Engineer: The target is UPF0102 protein TPSD3_11435, from Gammaproteobacteria.

Target sequence: MPSSASQQQLGRWAEDTARRHLCAQGLTWLCSNYRCRFGEIDLIMQQGEVIVLVEVRYRKNTHYGGAAVSIDARKQQRLLHTASHYLQHHPELADCTCRFDAVLLEGDLHSPQLDWVIDAFQAS

Starting minibinder: EPGISAEDLREAFKTLQEAWKAAKAGDEEAFEKAAKALRSLMKRFPNEGEKSFFRQRVRIYKRRFSR

Modelled complex:
């Protein structure tokens, strides 16, 4: 089952696992897989007056320090454009600030290691 | 197509949060200082689209000081 799971199934599992973790930490879920013509954001959460835009990554193999969060320049551009689109369509959130986080899931699907990285923009 | 460096992007978000905090506090001097710092950082951004996100947020927060 895990070895034959599609990329979509793994992505959905990772996003759901991340969402559940962040909710357990007190964040409020606003949206999953927000898409527009500019790109997509995996999760949009809220912590008080902060809108938290979340990238979710899963790596089965942690060889070579596997969990280094690398959001390439093109993906950064798409995330910023998409975030702007989301906020324009949600004027009730206009007075919030924003940040970008990542959730890294590594290892076995039944007991993954989860690392929540606050303010997670890093060069690859 | 180079993007924003991770360091510059991180600093831009921190500076945006400082502008937001200043606006929430009604501190126009602190707000304008943070907004100016953010504009300076954005001069290093390679694309107008990336600048647009930060400019838009700053513009919205600045409405706090409208009379």

All structures and outcomes here are a model's predictions, plausible but untested by experiment.

What does the binder substitution E1L do?

Analyst: Predicted affinity is essentially unchanged. The N-terminal glutamate only grazes target A73, and leucine rests against target R74 instead. Binder I4 also gains a backbone hydrogen bond to target Q76, but the starting design remains the running best.

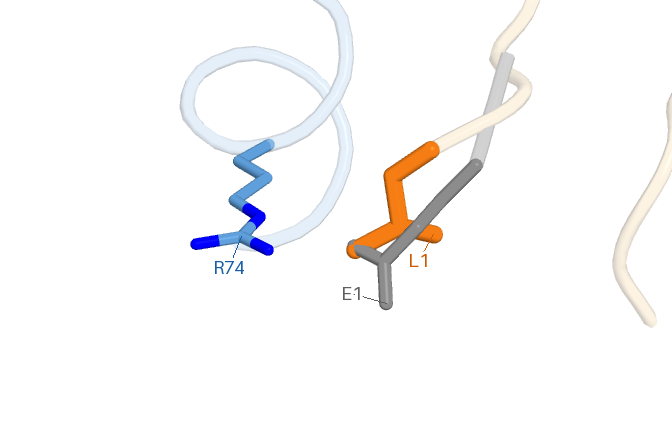
E1L beside target R74, with the old side chain gray, the new one orange and target residues blue. Here and below, any dashes link polar atoms that lie close in one sampled model; the text goes by what most predictions agree on, which may be fewer bonds.

Engineer: And G3A, in the same loop?

Analyst: Computed binding holds level. Glycine hardly reaches target A73, and alanine's methyl group settles against it, apparently too small an addition to matter. The variant is not kept.

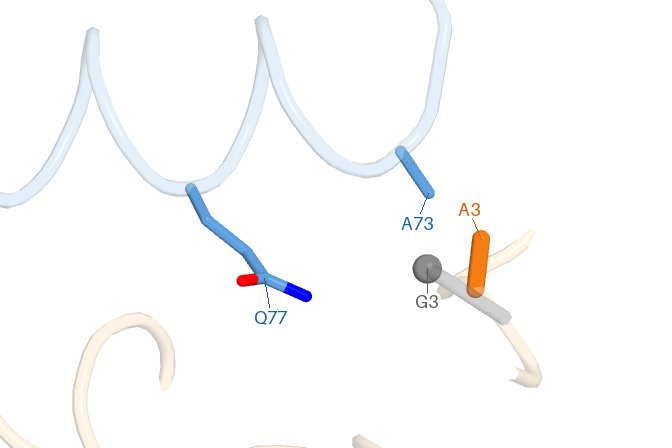
G3A with target A73 and Q77.

Engineer: What about A6E, in the first helix?

Analyst: The modelled interaction stays about the same. Alanine lies against target Q122 and A123, whereas glutamate hydrogen-bonds to target S70. That may be an even trade, and A6 stays.

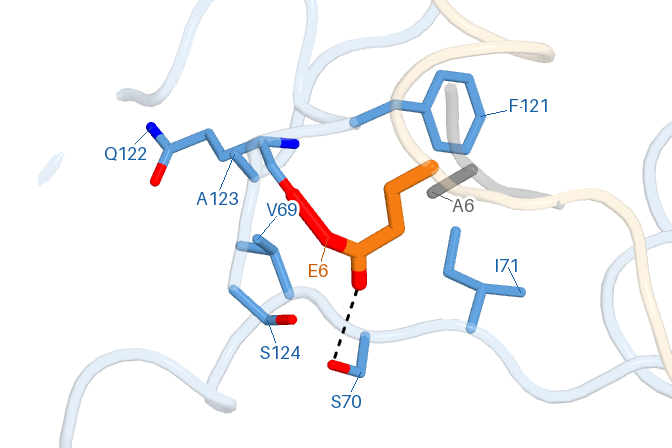
A6E among target S70, F121, Q122 and A123.

Engineer: How does Y61E fare, in the third helix?

Analyst: Predicted affinity falls sharply. Tyrosine sits against target C96 and hydrogen-bonds to its backbone, while glutamate only skims D95 and C96. Binder Q56 also loses target S84 and Q88. A shorter, negatively charged side chain probably cannot replace the ring so near the acidic D95.

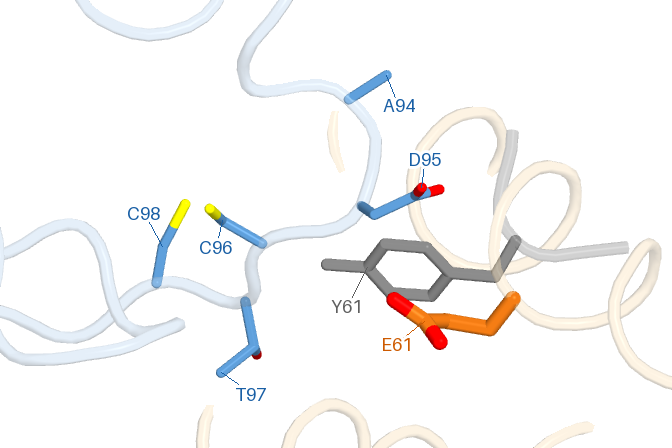
Y61E beside target D95, C96 and T97.

Engineer: Suppose A6P and R57L come together?

Analyst: The pair underperforms in silico. Proline loses alanine's contacts with target Q122 and A123. In the third helix, leucine keeps R57's contact with target L87 but cannot make its hydrogen bonds to the backbone of A94 and C96. Binder R10 and Y61 pick up contacts, yet either substitution could account for the net loss.

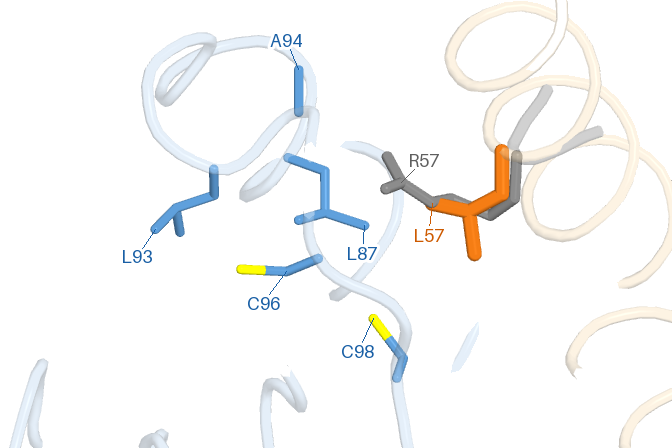
R57L with target L87, A94 and C96.

Engineer: What happens with A6W?

Analyst: Computed binding goes down. Tryptophan leaves target Q122 and A123 to lie against I71, Q76 and F121, hydrogen-bonding to the I71 backbone. Those contacts look favorable and do not explain the decline.

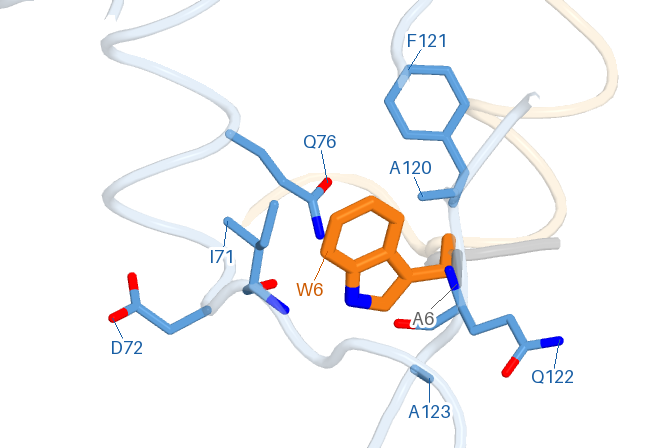
A6W among target I71, Q76 and F121.

Engineer: And I4L with Y61W?

Analyst: Together they are predicted to diminish binding. Loop position 4 stays marginal. Tryptophan hydrogen-bonds to the backbone of target A94 instead of C96, and leans on T97. Among other rearrangements, binder E50 gains target H81 while binder L9 loses target F121. The larger ring may fit less well, though its effect is not isolated.

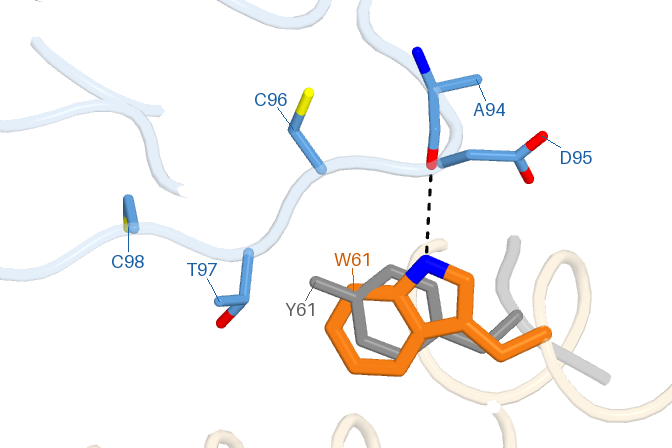
Y61W beside target A94, C96 and T97.

Engineer: What do R10Q and F54H do?

Analyst: They underperform badly in silico, and the model cannot place the binder reliably. Beforehand, R10 in the first helix only brushes target F121 and Q122, and F54 in the third only brushes target L80. Such light contacts do not explain the result.

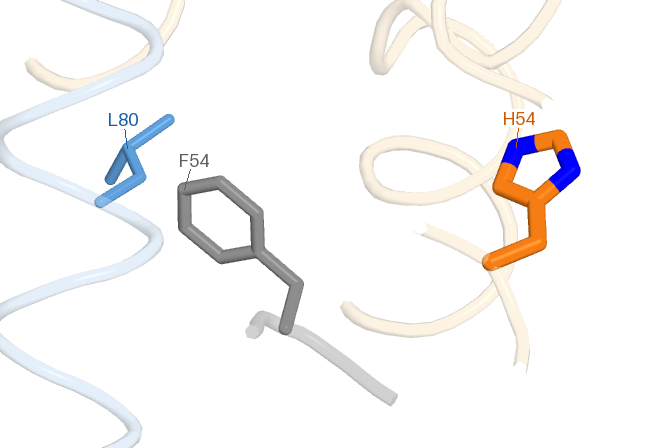
F54H near target L80, with the variant overlaid on the earlier design's pose.

Engineer: How about L16I with R57Y?

Analyst: The modelled interaction gets much weaker, again with no trustworthy placement. L16, in the first helix, scarcely meets target T97, whereas R57 hydrogen-bonds to the backbone of target A94 and C96. Losing arginine is the likelier cause, but this pair cannot establish that.

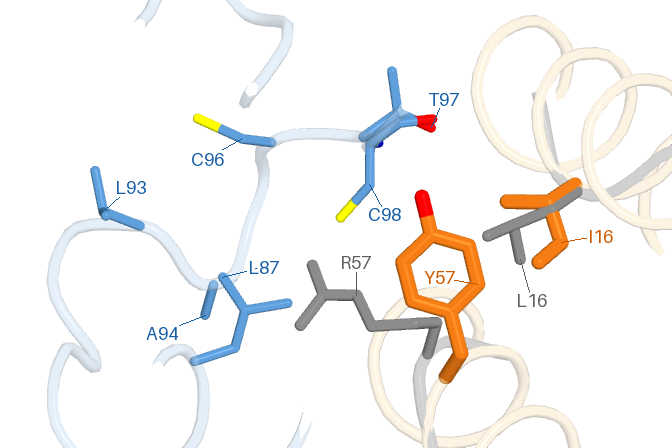
R57Y and L16I near target L87, A94, C96 and T97, with the variant overlaid on the earlier design's pose.

Engineer: Does E1N change anything?

Analyst: Predicted affinity stays put. Asparagine, like glutamate, only grazes target A73, so this tip seems to contribute little. The starting design is still the running best.

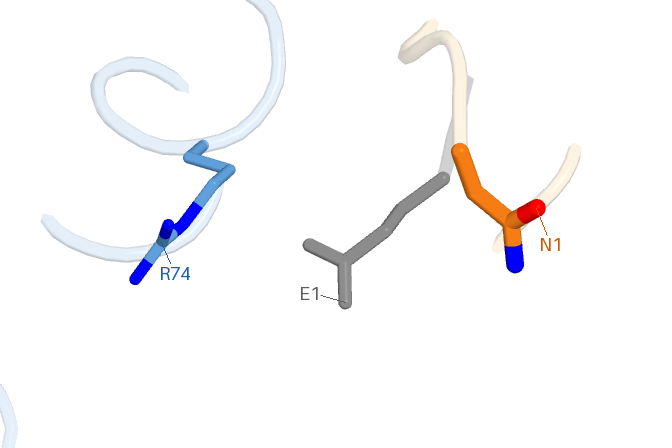
E1N near target R74.

Engineer: What about Q17F with I60R?

Analyst: This variant outperforms in silico and becomes the running best. In the first helix, phenylalanine gives up glutamine's hydrogen bond to the target C98 backbone but covers V50 as well as T97, a strand surface suited to a nonpolar ring. In the third, arginine keeps isoleucine's contact with target A94 and adds a salt bridge to D95.

The binder also shifts, with its L9 moving from target Q76 and F121 to L80. Either substitution, or both, could supply the gain.

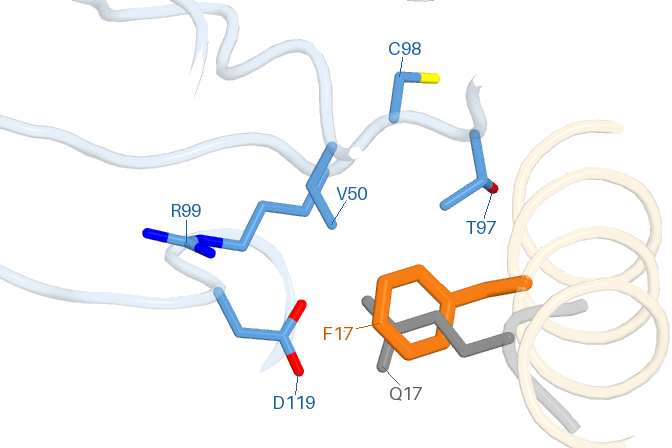
Q17F with target V50, T97, C98 and R99.

Engineer: On that background, what does R57Y do alone?

Analyst: Computed binding drops steeply. Arginine here lies against target L87 and A94 and hydrogen-bonds to the backbone of L93, A94 and C96. Tyrosine retains only L87, the binder moves, and its W20 loses a hydrogen bond to target E49. The loop's backbone carbonyls probably need arginine's long reach and multiple donors.

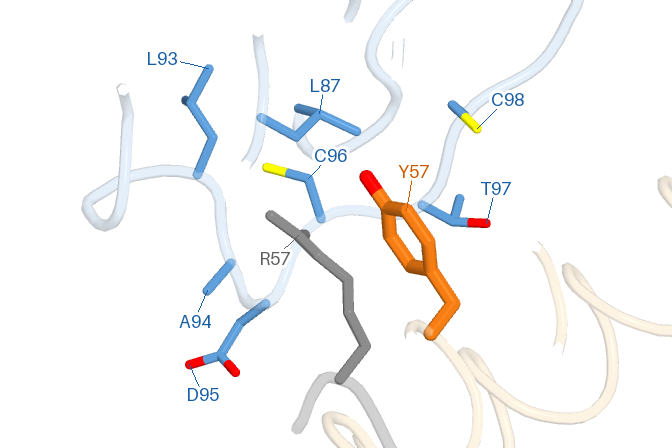
R57Y with target L87, L93, A94 and C96.

Engineer: And F13L, in the first helix?

Analyst: It is predicted to diminish binding greatly. Phenylalanine rests on target L80 and C98, while leucine meets F100 and F121 as the binder repositions. Contacts change along the helix, with binder L9 swapping target H81 for Q76. This hydrophobic patch seems to need the larger, flat ring.

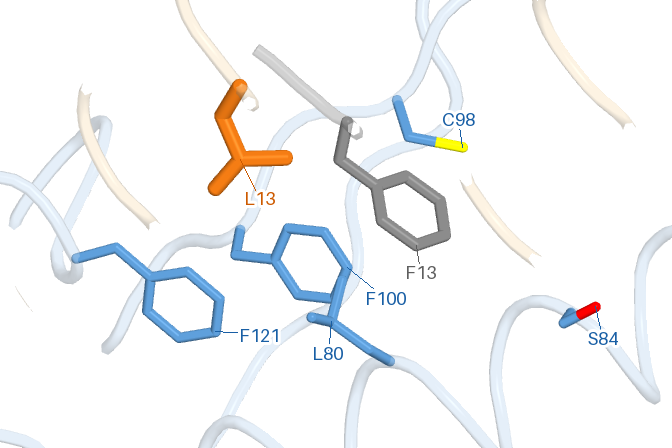
F13L among target L80, C98, F100 and F121.

Engineer: What about F53V, in the third helix?

Analyst: Predicted affinity rises, making this the running best. Phenylalanine contacts target S84, L87 and Q88, and valine keeps L87 and Q88. Binder E50 now reaches target S84, and binder Q56 reaches target A94, although binder W20 and R57 lose hydrogen bonds to the backbone of target D95 and A94, respectively. A smaller side chain may let its neighbors settle closer to the target.

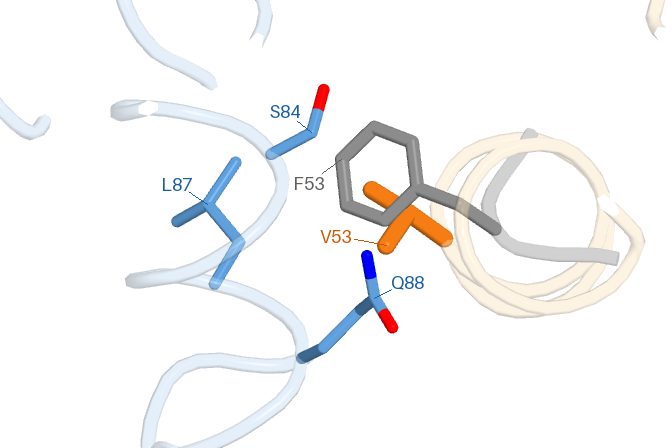
F53V against target S84, L87 and Q88.

Engineer: How does R57N fare from there?

Analyst: The modelled interaction gets far weaker, leaving no dependable binding position. Arginine's hydrogen bonds now go to the backbone of target L93 and C96. Asparagine can also donate hydrogen bonds, but is probably too short to reach that loop.

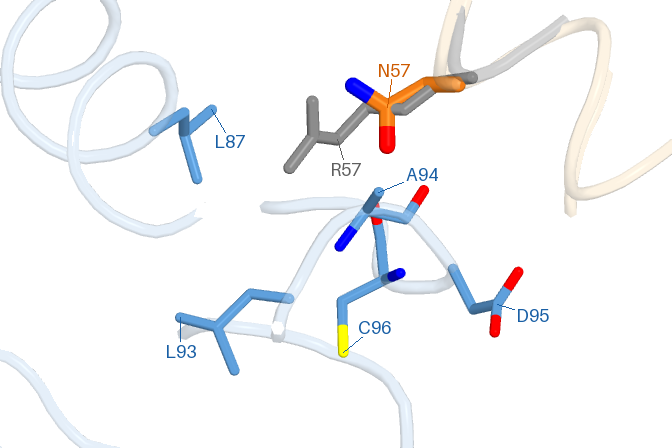
R57N near target L87, L93, A94 and C96, with the variant overlaid on the earlier design's pose.

Engineer: And Y61F with F65I?

Analyst: Computed binding goes down a long way. Tyrosine hydrogen-bonds to the backbone of target C96 and T97, whereas phenylalanine has no lasting target contact. Nor does nearby position 65, before or after. The binder shifts, and its F17 loses target V50. The missing hydroxyl may matter, but F65I could also disturb the third helix.

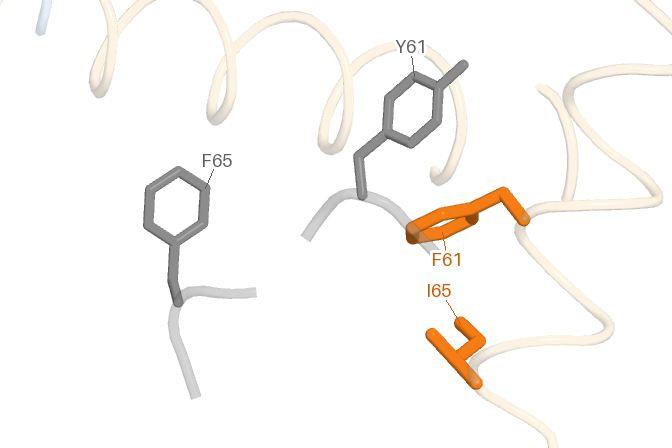
Y61F and F65I, with the old binder overlaid on the new pose and no target residue close enough to draw.

Engineer: What if Y61F comes with E32D?

Analyst: Predicted affinity falls, though less severely. Position 32, in the second helix, stays clear of the target. Phenylalanine lies against target D95, C96 and T97 but lacks tyrosine's hydrogen bonds. Both Y61F variants implicate the hydroxyl, though neither isolates it.

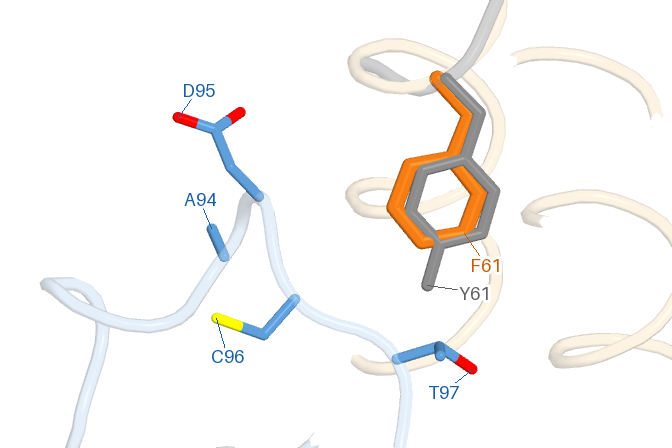
Y61F beside target D95, C96 and T97.

Engineer: Which design is best overall?

Analyst: The one carrying Q17F, I60R and F53V, which is predicted to bind far more strongly than the starting design.

Final sequence: EPGISAEDLREAFKTLFEAWKAAKAGDEEAFEKAAKALRSLMKRFPNEGEKSVFRQRVRRYKRRFSR

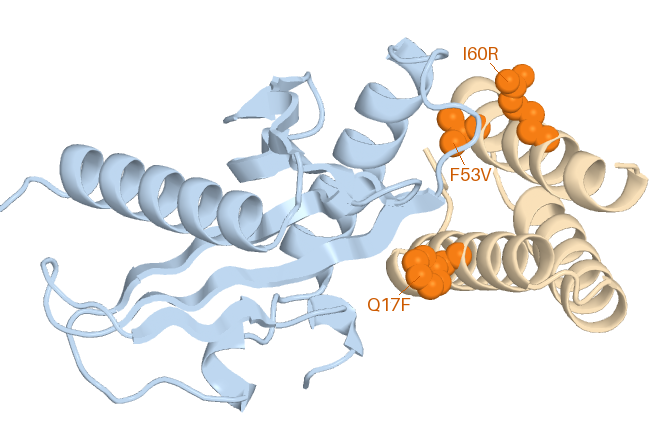
The final complex, with the target pale blue, the binder pale orange and the substituted side chains as orange spheres.

Engineer: So what does this target want from a binder?

Analyst: The predictions favor aromatic rings along the binder's first helix: F13 on target L80, C98 and F100, F17 on V50 and T97, and W20 on E49, V50 and T97.

From the third helix they favor long hydrogen-bond donors, with R57 reaching the backbone of target L93 and C96, and Y61 that of C96 and T97. Binder R60 and R64 pair with the acidic target D95 and E49, although R60's benefit is seen only alongside F17. At binder position 53, compact valine is preferred to phenylalanine against target L87 and Q88.

The predictions argue against replacing binder R57 or Y61, shrinking F13 to leucine, or putting tryptophan at position 6. The substitutions at positions 1 and 3 make little difference to computed binding.